Interviewer: The target is the copper chaperone CopZ from Clostridium, and the binder is a 94-residue minibinder.
Target sequence: MESIIKIYNLNTQKDVSKIQKVISQKEGILACEISLKKKEVQVIFNESCTDLDSIQESIENEGYMTF
Starting design: MRIRLRIEEEEEEEEEEEVILYATIETDDGDTYHSFFRIPRSVATIVRQQQQQQQQQQQQEFVSLDLLRIIYNKLPSEQKSFFSRILRRYLAAQ

This is the structural model for those sequences.
């Protein structure tokens, strides 16, 4: 399944690195692309292993506001 | 448009069936995209071999279209559509 997550406070390259690390450590993530300019994270994930709510929660636990 | 590829090194995990391929994509207008793909070890081996060949040709930091097409052809189907958008951005920027 493919989804886009928007992040209000995605502002720096350090933010990109932190979010990328968090998502890459989740089980079931097949691919991810982060755009700093658009403040977007696009993910492809296995619905049998994870879901969008869990992905968003992991990002928010690092201090980011998703919508 | 320039693309760099990096494969996560996992020394103690030689038996791991998947590794992460990182891509940094820089567009001519100054945007940067950061991607990763969880890929089979066999695909990662091909990428490493091709990058070594590219370094010998002094194109060490940026990938060729030939390498991108090889990766696309070896990716699992679920990742191919996502990777094809990267290819389309690359071709449109030429």
């Amino acid at each position: 399944m493919e989804s886009i997550i928007k992040i209000y406070n995605l502002n720096t390259q350090k933010d990109v690195s932190k979010i990328q690390k968090v998502i890459s450590q989740k089980e079931g993530i097949l691919a991810c692309e982060i755009s700093l300019k658009k403040k977007e994270v696009q993910v492809i994930f296995n619905e049998s292993c994870t879901d969008l709510d869990s992905i968003q929660e992991s990002i928010e636990n690092e201090g980011y506001m998703t919508f | 448009m320039r693309i760099r590829l990096r494969i996560e090194e996992e020394e103690e995990e030689e038996e791991e069936e998947e590794v992460i391929l990182y891509a940094t994509i820089e567009t001519d207008d100054g945007d940067t995209y950061h991607s990763f793909f969880r890929i089979p070890r066999s695909v990662a081996t091909i990428v490493r071999q091709q990058q070594q060949q590219q370094q010998q040709q002094q194109q060490q930091e940026f990938v060729s279209l030939d390498l991108l097409r090889i990766i696309y052809n070896k990716l699992p189907s679920e990742q191919k559509s996502f990777f094809s958008r990267i290819l389309r951005r690359y071709l449109a920027a030429q």

Designer: Every complex here is a predicted structure, and every verdict on binding is computed from those predictions; nothing has been measured.

Interviewer: Trial 1 joins two substitutions on neighboring strands of the binder, Y22F/Y33F. What happens?

Designer: Y22F/Y33F is predicted to weaken binding. Both rings hold their places, F22 against the target's Q20 and F33 against its E33 and S35. Nearby, the binder's F36 loses its contact with Q20, while the backbone of D29 gains a hydrogen bond to K37. Losing two polar hydroxyls may hurt beside such polar residues, but the pair can't be separated.

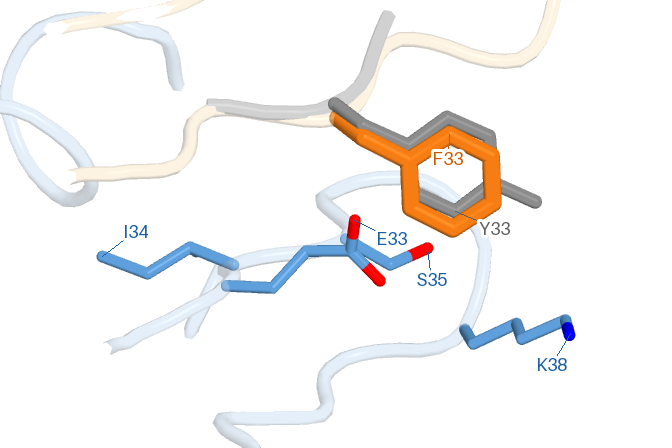
Y33F in trial 1, with the old side chain in gray, the new one in orange and the target's E33, I34, S35 and K38 in blue. The close-ups each come from a single predicted structure, whose polar contacts are dashed; the text counts only contacts that most of the models share.

Interviewer: Trial 2 is D31E, on strand 3 of the binder. Does the extra length matter?

Designer: With D31E, predicted affinity stays about level, so the current lead is still the starting design. Aspartate packs on the target's K37 and forms a salt bridge with it, and glutamate does both as well. The negative charge is probably what counts here, more than the reach.

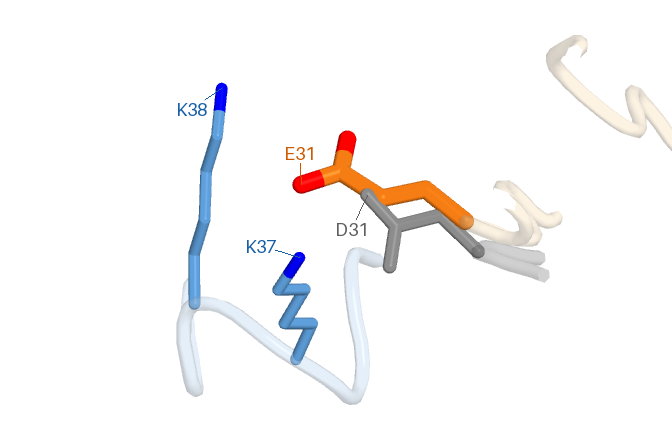
D31E in trial 2, beside the target's K37 and K38.

Interviewer: Trial 3 moves to helix 3 of the binder with F82M. How does methionine compare with the ring?

Designer: F82M is predicted to boost binding, and it becomes the current lead. F82 packs on the target's A31, C32, E33, Q42 and I44. M82 keeps all five and adds V43, and the binder's S81 gains a hydrogen bond to E2. A slim, flexible side chain may simply follow this mostly nonpolar surface better than a rigid ring.

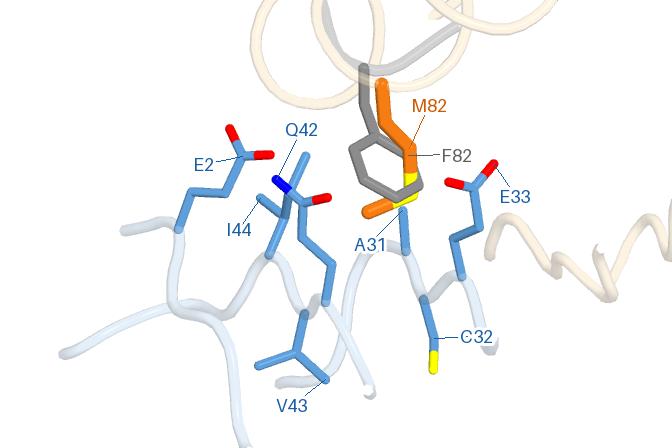
F82M in trial 3, with the target's E2, A31, C32, E33, Q42, V43 and I44.

Interviewer: Trial 4 changes that position again and adds a helix neighbor: Q79S/M82Y. What is the result?

Designer: Q79S/M82Y is predicted to diminish binding by a wide margin. Q79 packs on the target's L30 and its side chain hydrogen-bonds to the L30 backbone; S79 has no steady contact. Y82 keeps only A31 and I44 of the six residues M82 reaches. Serine is probably too short to replace glutamine, though the trial can't say which substitution costs more.

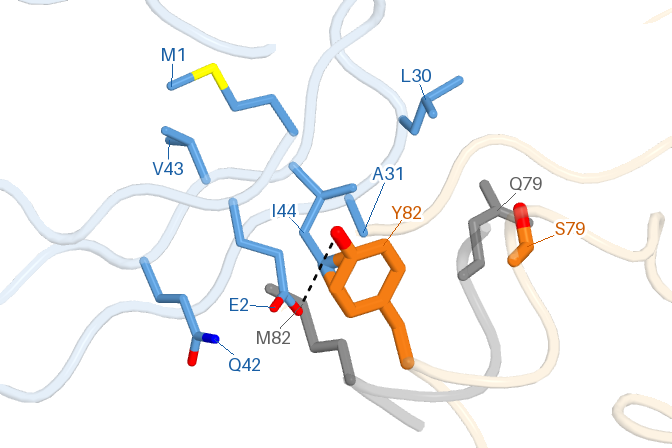
Q79S and M82Y in trial 4, near the target's M1, E2, L30, A31, Q42, V43 and I44.

Interviewer: Trial 5 is F36W, back on strand 3. Is a larger ring useful there?

Designer: Predicted affinity falls with F36W. F36 packs on the target's Q20, I23, S24, I29 and C32, and its backbone pairs with that of C32. W36 keeps all of this and even adds A31, but the binder's Y22 loses its contact with Q20. The bigger ring may crowd its surroundings, so more contact at one position isn't always a gain.

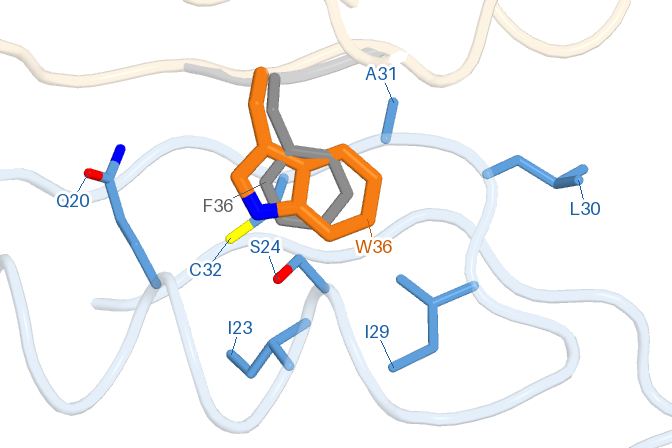
F36W in trial 5, among the target's Q20, I23, S24, I29, L30, A31 and C32.

Interviewer: In trial 6, R85Y swaps a charged side chain on helix 3 for an aromatic one. What does that do?

Designer: R85Y leaves predicted binding much as it was, and the current lead stands. R85 forms a salt bridge with the target's E2, whereas Y85 only grazes E2 and Q42. The hydrogen bond from S81 to E2 goes too. That charge pair probably contributes little on its own.

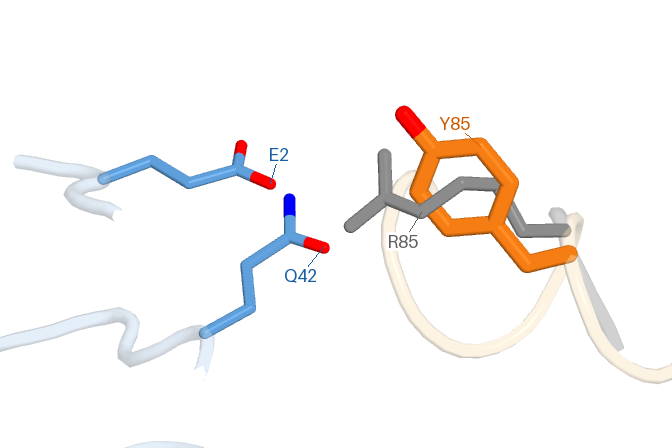
R85Y in trial 6, next to the target's E2 and Q42.

Interviewer: Trial 7 pairs two strand 3 substitutions, T32V/R38K. How does it fare?

Designer: There is no clear change in predicted binding from T32V/R38K. T32 makes only light contacts, and V32 keeps most of them. R38 hydrogen-bonds through its side chain to the backbone of the target's S24 and I29; K38 does so to S24 and K26. Its own backbone stays paired with L30. Lysine's positive charge probably lets it stand in for arginine.

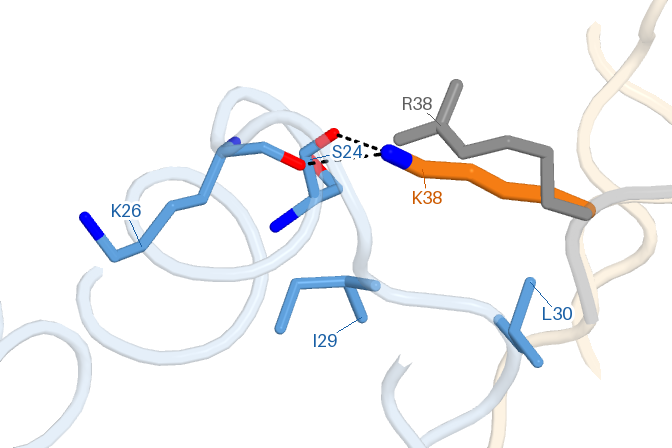
R38K in trial 7, with the target's S24, K26, I29 and L30.

Interviewer: Trial 8 is T32W/F36M, a ring added at one position and removed at another. Does the balance shift?

Designer: T32W/F36M comes out roughly even with the current lead, which is kept. W32 gains backbone pairing with the target's L36. M36 holds Q20, I23, S24 and C32 but loses I29, while I20 of the binder picks up S24 and M82 drops V43. Methionine is nonpolar like phenylalanine, which may be why it is tolerated, but W32 could be masking a cost.

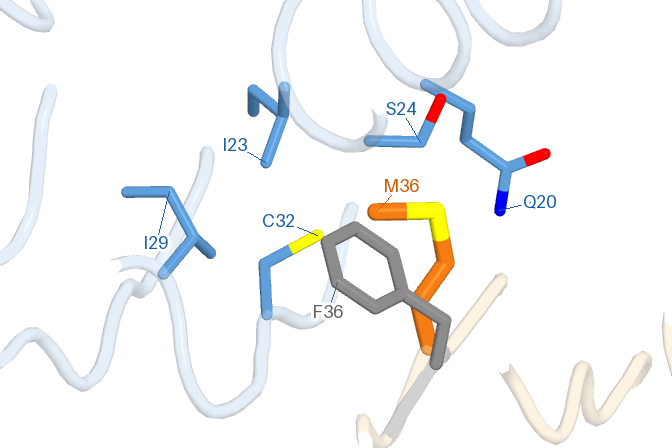
F36M in trial 8, facing the target's Q20, I23, S24, I29 and C32.

Interviewer: Trial 9 is H34F, on the same strand. What becomes of the histidine's polar contact?

Designer: H34F holds predicted affinity about where it was. H34 hydrogen-bonds to the target's Q13 and packs on Q13 and V16. F34 loses that hydrogen bond but keeps the packing and the backbone pairing with I34. The ring's nonpolar contact may offset the lost polar one.

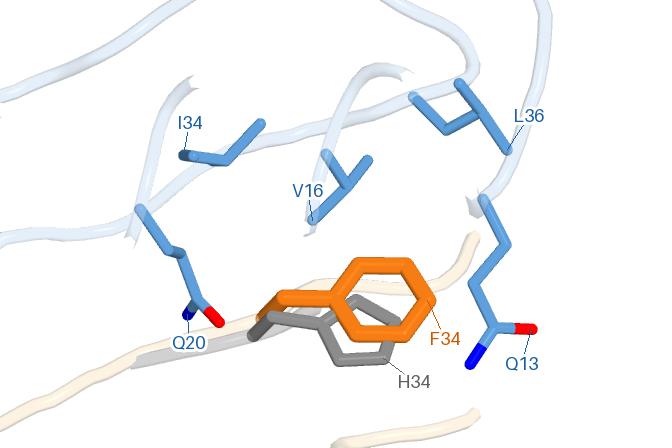
H34F in trial 9, with the target's Q13, V16, Q20, I34 and L36.

Interviewer: Trial 10 combines Y22D on strand 2 with I86V on helix 3. Where does that leave the design?

Designer: Much worse off: Y22D/I86V is predicted to weaken binding strongly. Y22 packs on the target's Q20, and D22 offers a hydrogen bond to it instead. I86 has only a light touch on E33, which V86 loses. A small charged group is probably a poor stand-in for an aromatic ring, but these modest contact changes don't fully explain so large a drop.

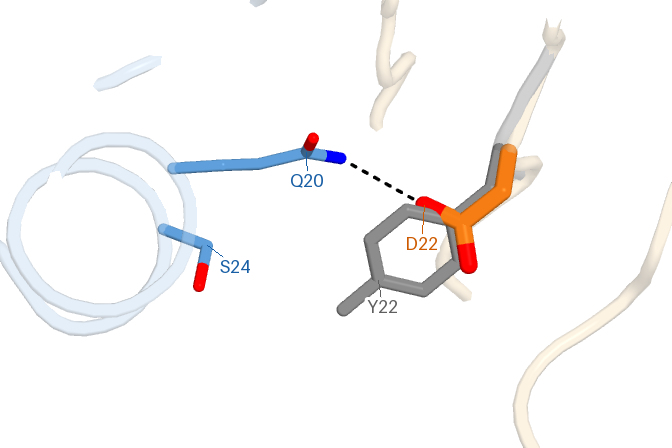
Y22D in trial 10, near the target's Q20 and S24.

Interviewer: Trial 11 is F36N/E78Q, with a polar side chain at position 36. Can it replace the ring?

Designer: F36N/E78Q is predicted to diminish binding. N36 gains a hydrogen bond to the target's Q20 and still packs on C32, but loses I23, S24 and I29. Q78 packs on L30 just as E78 does. Asparagine is probably too small and polar for this largely nonpolar patch, though the two substitutions were tried together.

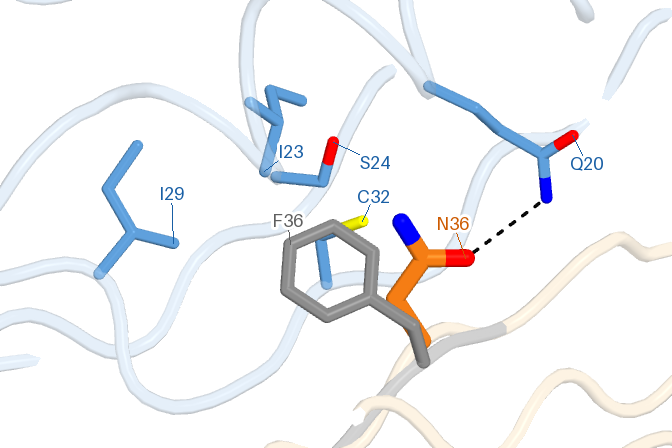
F36N in trial 11, beside the target's Q20, I23, S24, I29 and C32.

Interviewer: Trial 12 is H34D/Q79L, one substitution on strand 3 and one on helix 3. What is the verdict?

Designer: H34D/Q79L is predicted to strengthen binding, so both substitutions join F82M in the current lead. D34 keeps the hydrogen bond to the target's Q13, the packing on V16 and the backbone pairing with I34. L79 gives up a hydrogen bond to the L30 backbone but still packs on L30. R85 gains a salt bridge with E33, while S35, E78 and S81 each lose a contact. Leucine's nonpolar side chain may suit L30, but the trial doesn't show which substitution helps.

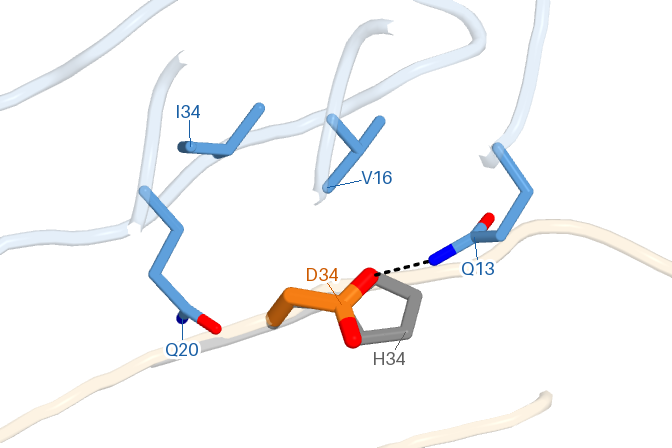
H34D in trial 12, with the target's Q13, V16, Q20 and I34.

Interviewer: Trial 13 is F37M/E78K. Does methionine work at position 37, with a reversed charge at 78?

Designer: Predicted affinity falls with F37M/E78K. M37 still packs on the target's A31, and K78 packs on L30, where E78 made only slight contact. S35 regains a hydrogen bond to E33, but R38 loses its packing on L30 and M82 loses V43. These mixed changes don't clearly explain the result.

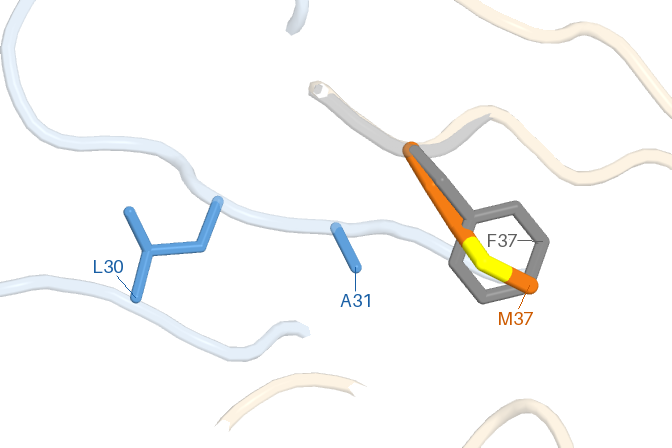
F37M in trial 13, next to the target's L30 and A31.

Interviewer: Trial 14 tries leucine at that position, together with a familiar change: Y22F/F37L. What follows?

Designer: Y22F/F37L is predicted to weaken binding. Direct contacts survive, F22 with the target's Q20 and L37 with A31. Elsewhere, R85 trades its salt bridge with E33 for one with E2, and M82 loses V43. Losing the ring at 37 or the hydroxyl at 22 may matter, but the contacts can't decide between them.

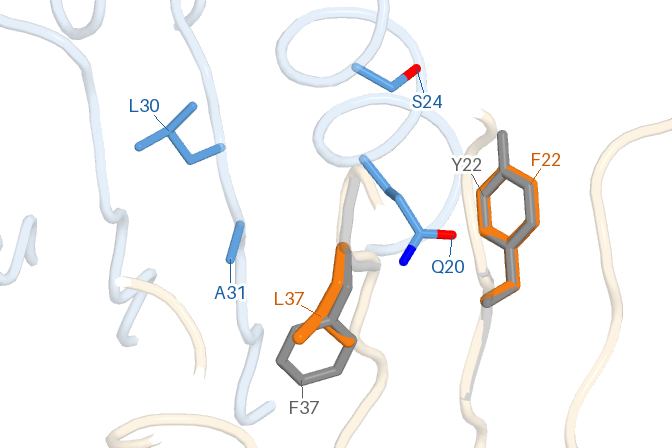
Y22F and F37L in trial 14, by the target's Q20, S24, L30 and A31.

Interviewer: Trial 15 is R38I, which removes the charge at position 38. Is that costly?

Designer: Apparently not: R38I keeps predicted binding about level, and the current lead stays. I38 loses the side-chain hydrogen bonds to the backbone of the target's S24 and I29. It keeps its packing on L30 and its backbone pairing there, and R85 gains a salt bridge with E2. The retained strand pairing and nonpolar contact may be enough.

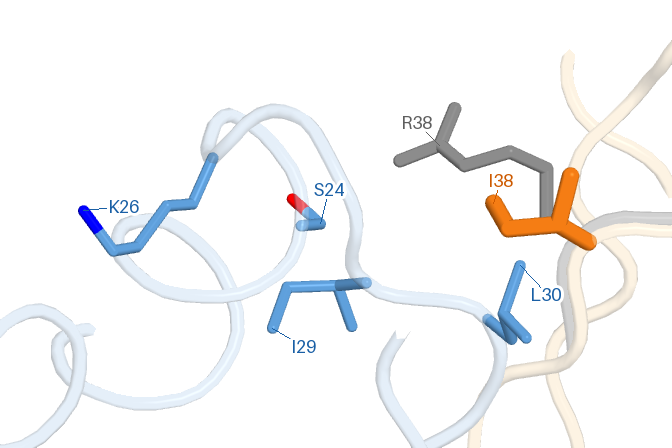
R38I in trial 15, with the target's S24, K26, I29 and L30.

Interviewer: Trial 16, Y22D/F36M, brings together two side chains already seen in other pairs. How do they do?

Designer: Y22D/F36M is predicted to diminish binding. D22 only brushes the target's Q20, where Y22 packs on it. M36 keeps Q20, S24 and C32 but loses I23, I29 and A31. Less aromatic and nonpolar surface is the likely problem, with the shares unknown.

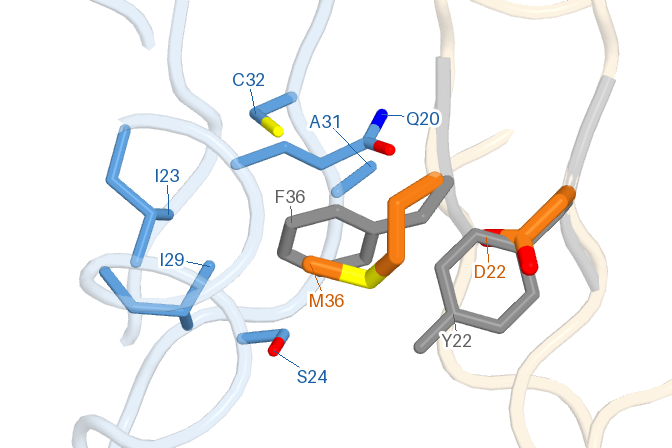
Y22D and F36M in trial 16, among the target's Q20, I23, S24, I29, A31 and C32.

Interviewer: Trial 17 is D34E/F36Y, two conservative-looking substitutions. Are they as mild as they look?

Designer: No, D34E/F36Y is predicted to weaken binding severely. E34 retains every contact of D34. Y36, however, loses the target's Q20, I23 and A31, and the salt bridges from D31 to K37 and from R85 to E33 disappear. Tyrosine's added hydroxyl may fit this mostly nonpolar patch badly, though E34 can't be cleared of blame.

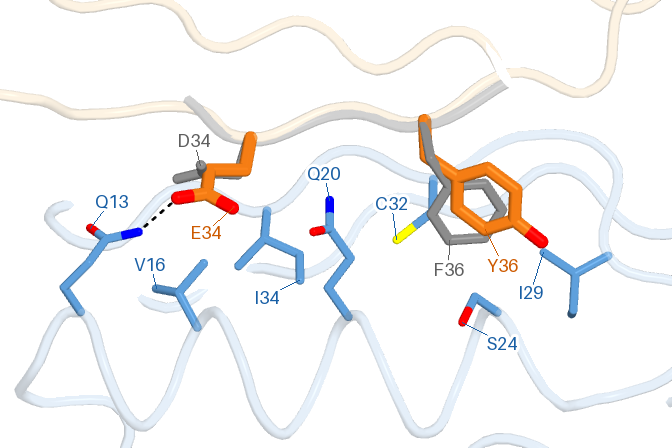
D34E and F36Y in trial 17, near the target's Q13, V16, Q20, S24, I29, C32 and I34.

Interviewer: Trial 18 is S35R/F36L, adjacent positions on strand 3. What do the predictions show?

Designer: S35R/F36L is predicted to diminish binding drastically. S35 packs on the target's E33, and F36 on its Q20, I23, S24, I29, A31 and C32. With both replaced, the model can't place the binder reliably, so there are no trustworthy new contacts to compare and no way to divide the cost.

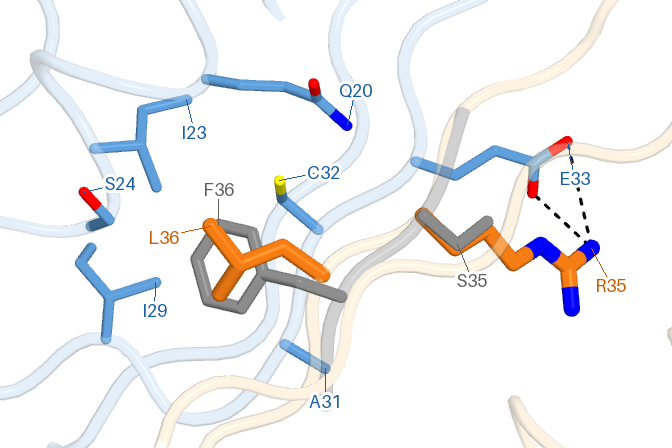
S35R and F36L in trial 18, with the target's Q20, I23, S24, I29, A31, C32 and E33.

Interviewer: Which design comes out on top overall?

Designer: The one carrying F82M, H34D and Q79L, whose predicted affinity is far above that of the starting design.
Final design: MRIRLRIEEEEEEEEEEEVILYATIETDDGDTYDSFFRIPRSVATIVRQQQQQQQQQQQQEFVSLDLLRIIYNKLPSELKSMFSRILRRYLAAQ

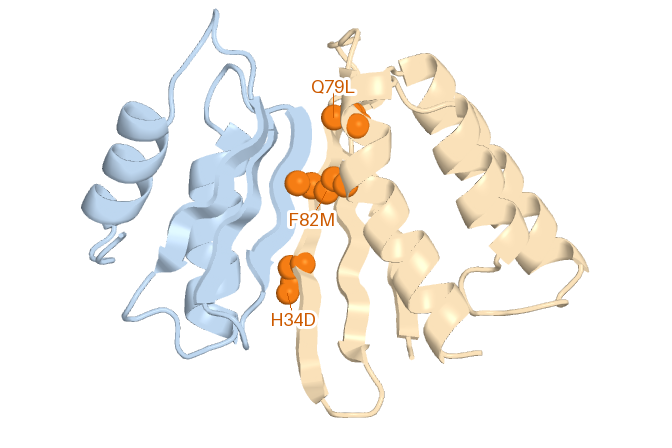
The whole final complex, with the target in pale blue, the binder in pale orange and the side chains that differ from the start as orange spheres.

Interviewer: So what does this target want from a binder?

Designer: The predictions favor a strand 3 that pairs with the target's strand around I34, C32 and L30, with phenylalanine at 36 over Q20, I23, S24, I29, A31 and C32. Tryptophan alone is predicted to be worse there. Asparagine, tyrosine and leucine also lose, but always with a partner, and methionine's record is mixed.

On helix 3, they favor a flexible nonpolar side chain at 82, where methionine's advantage is isolated. Leucine at 79 against L30 and aspartate at 34 near Q13 are favored only as a pair. A negative charge at 31 suits K37, at either length tried.

Tyrosine at 22 and phenylalanine at 37 are worth keeping, since every combination that changes them is predicted to be worse, though neither was tested alone. Positions 38 and 85 look more forgiving.

What to avoid, with doubt where substitutions came together, is a small or polar side chain at 36, serine at 79 with tyrosine at 82, and arginine at 35 with leucine at 36. Contact counts alone are a poor guide: tryptophan at 36 touches more and is still predicted to bind less well.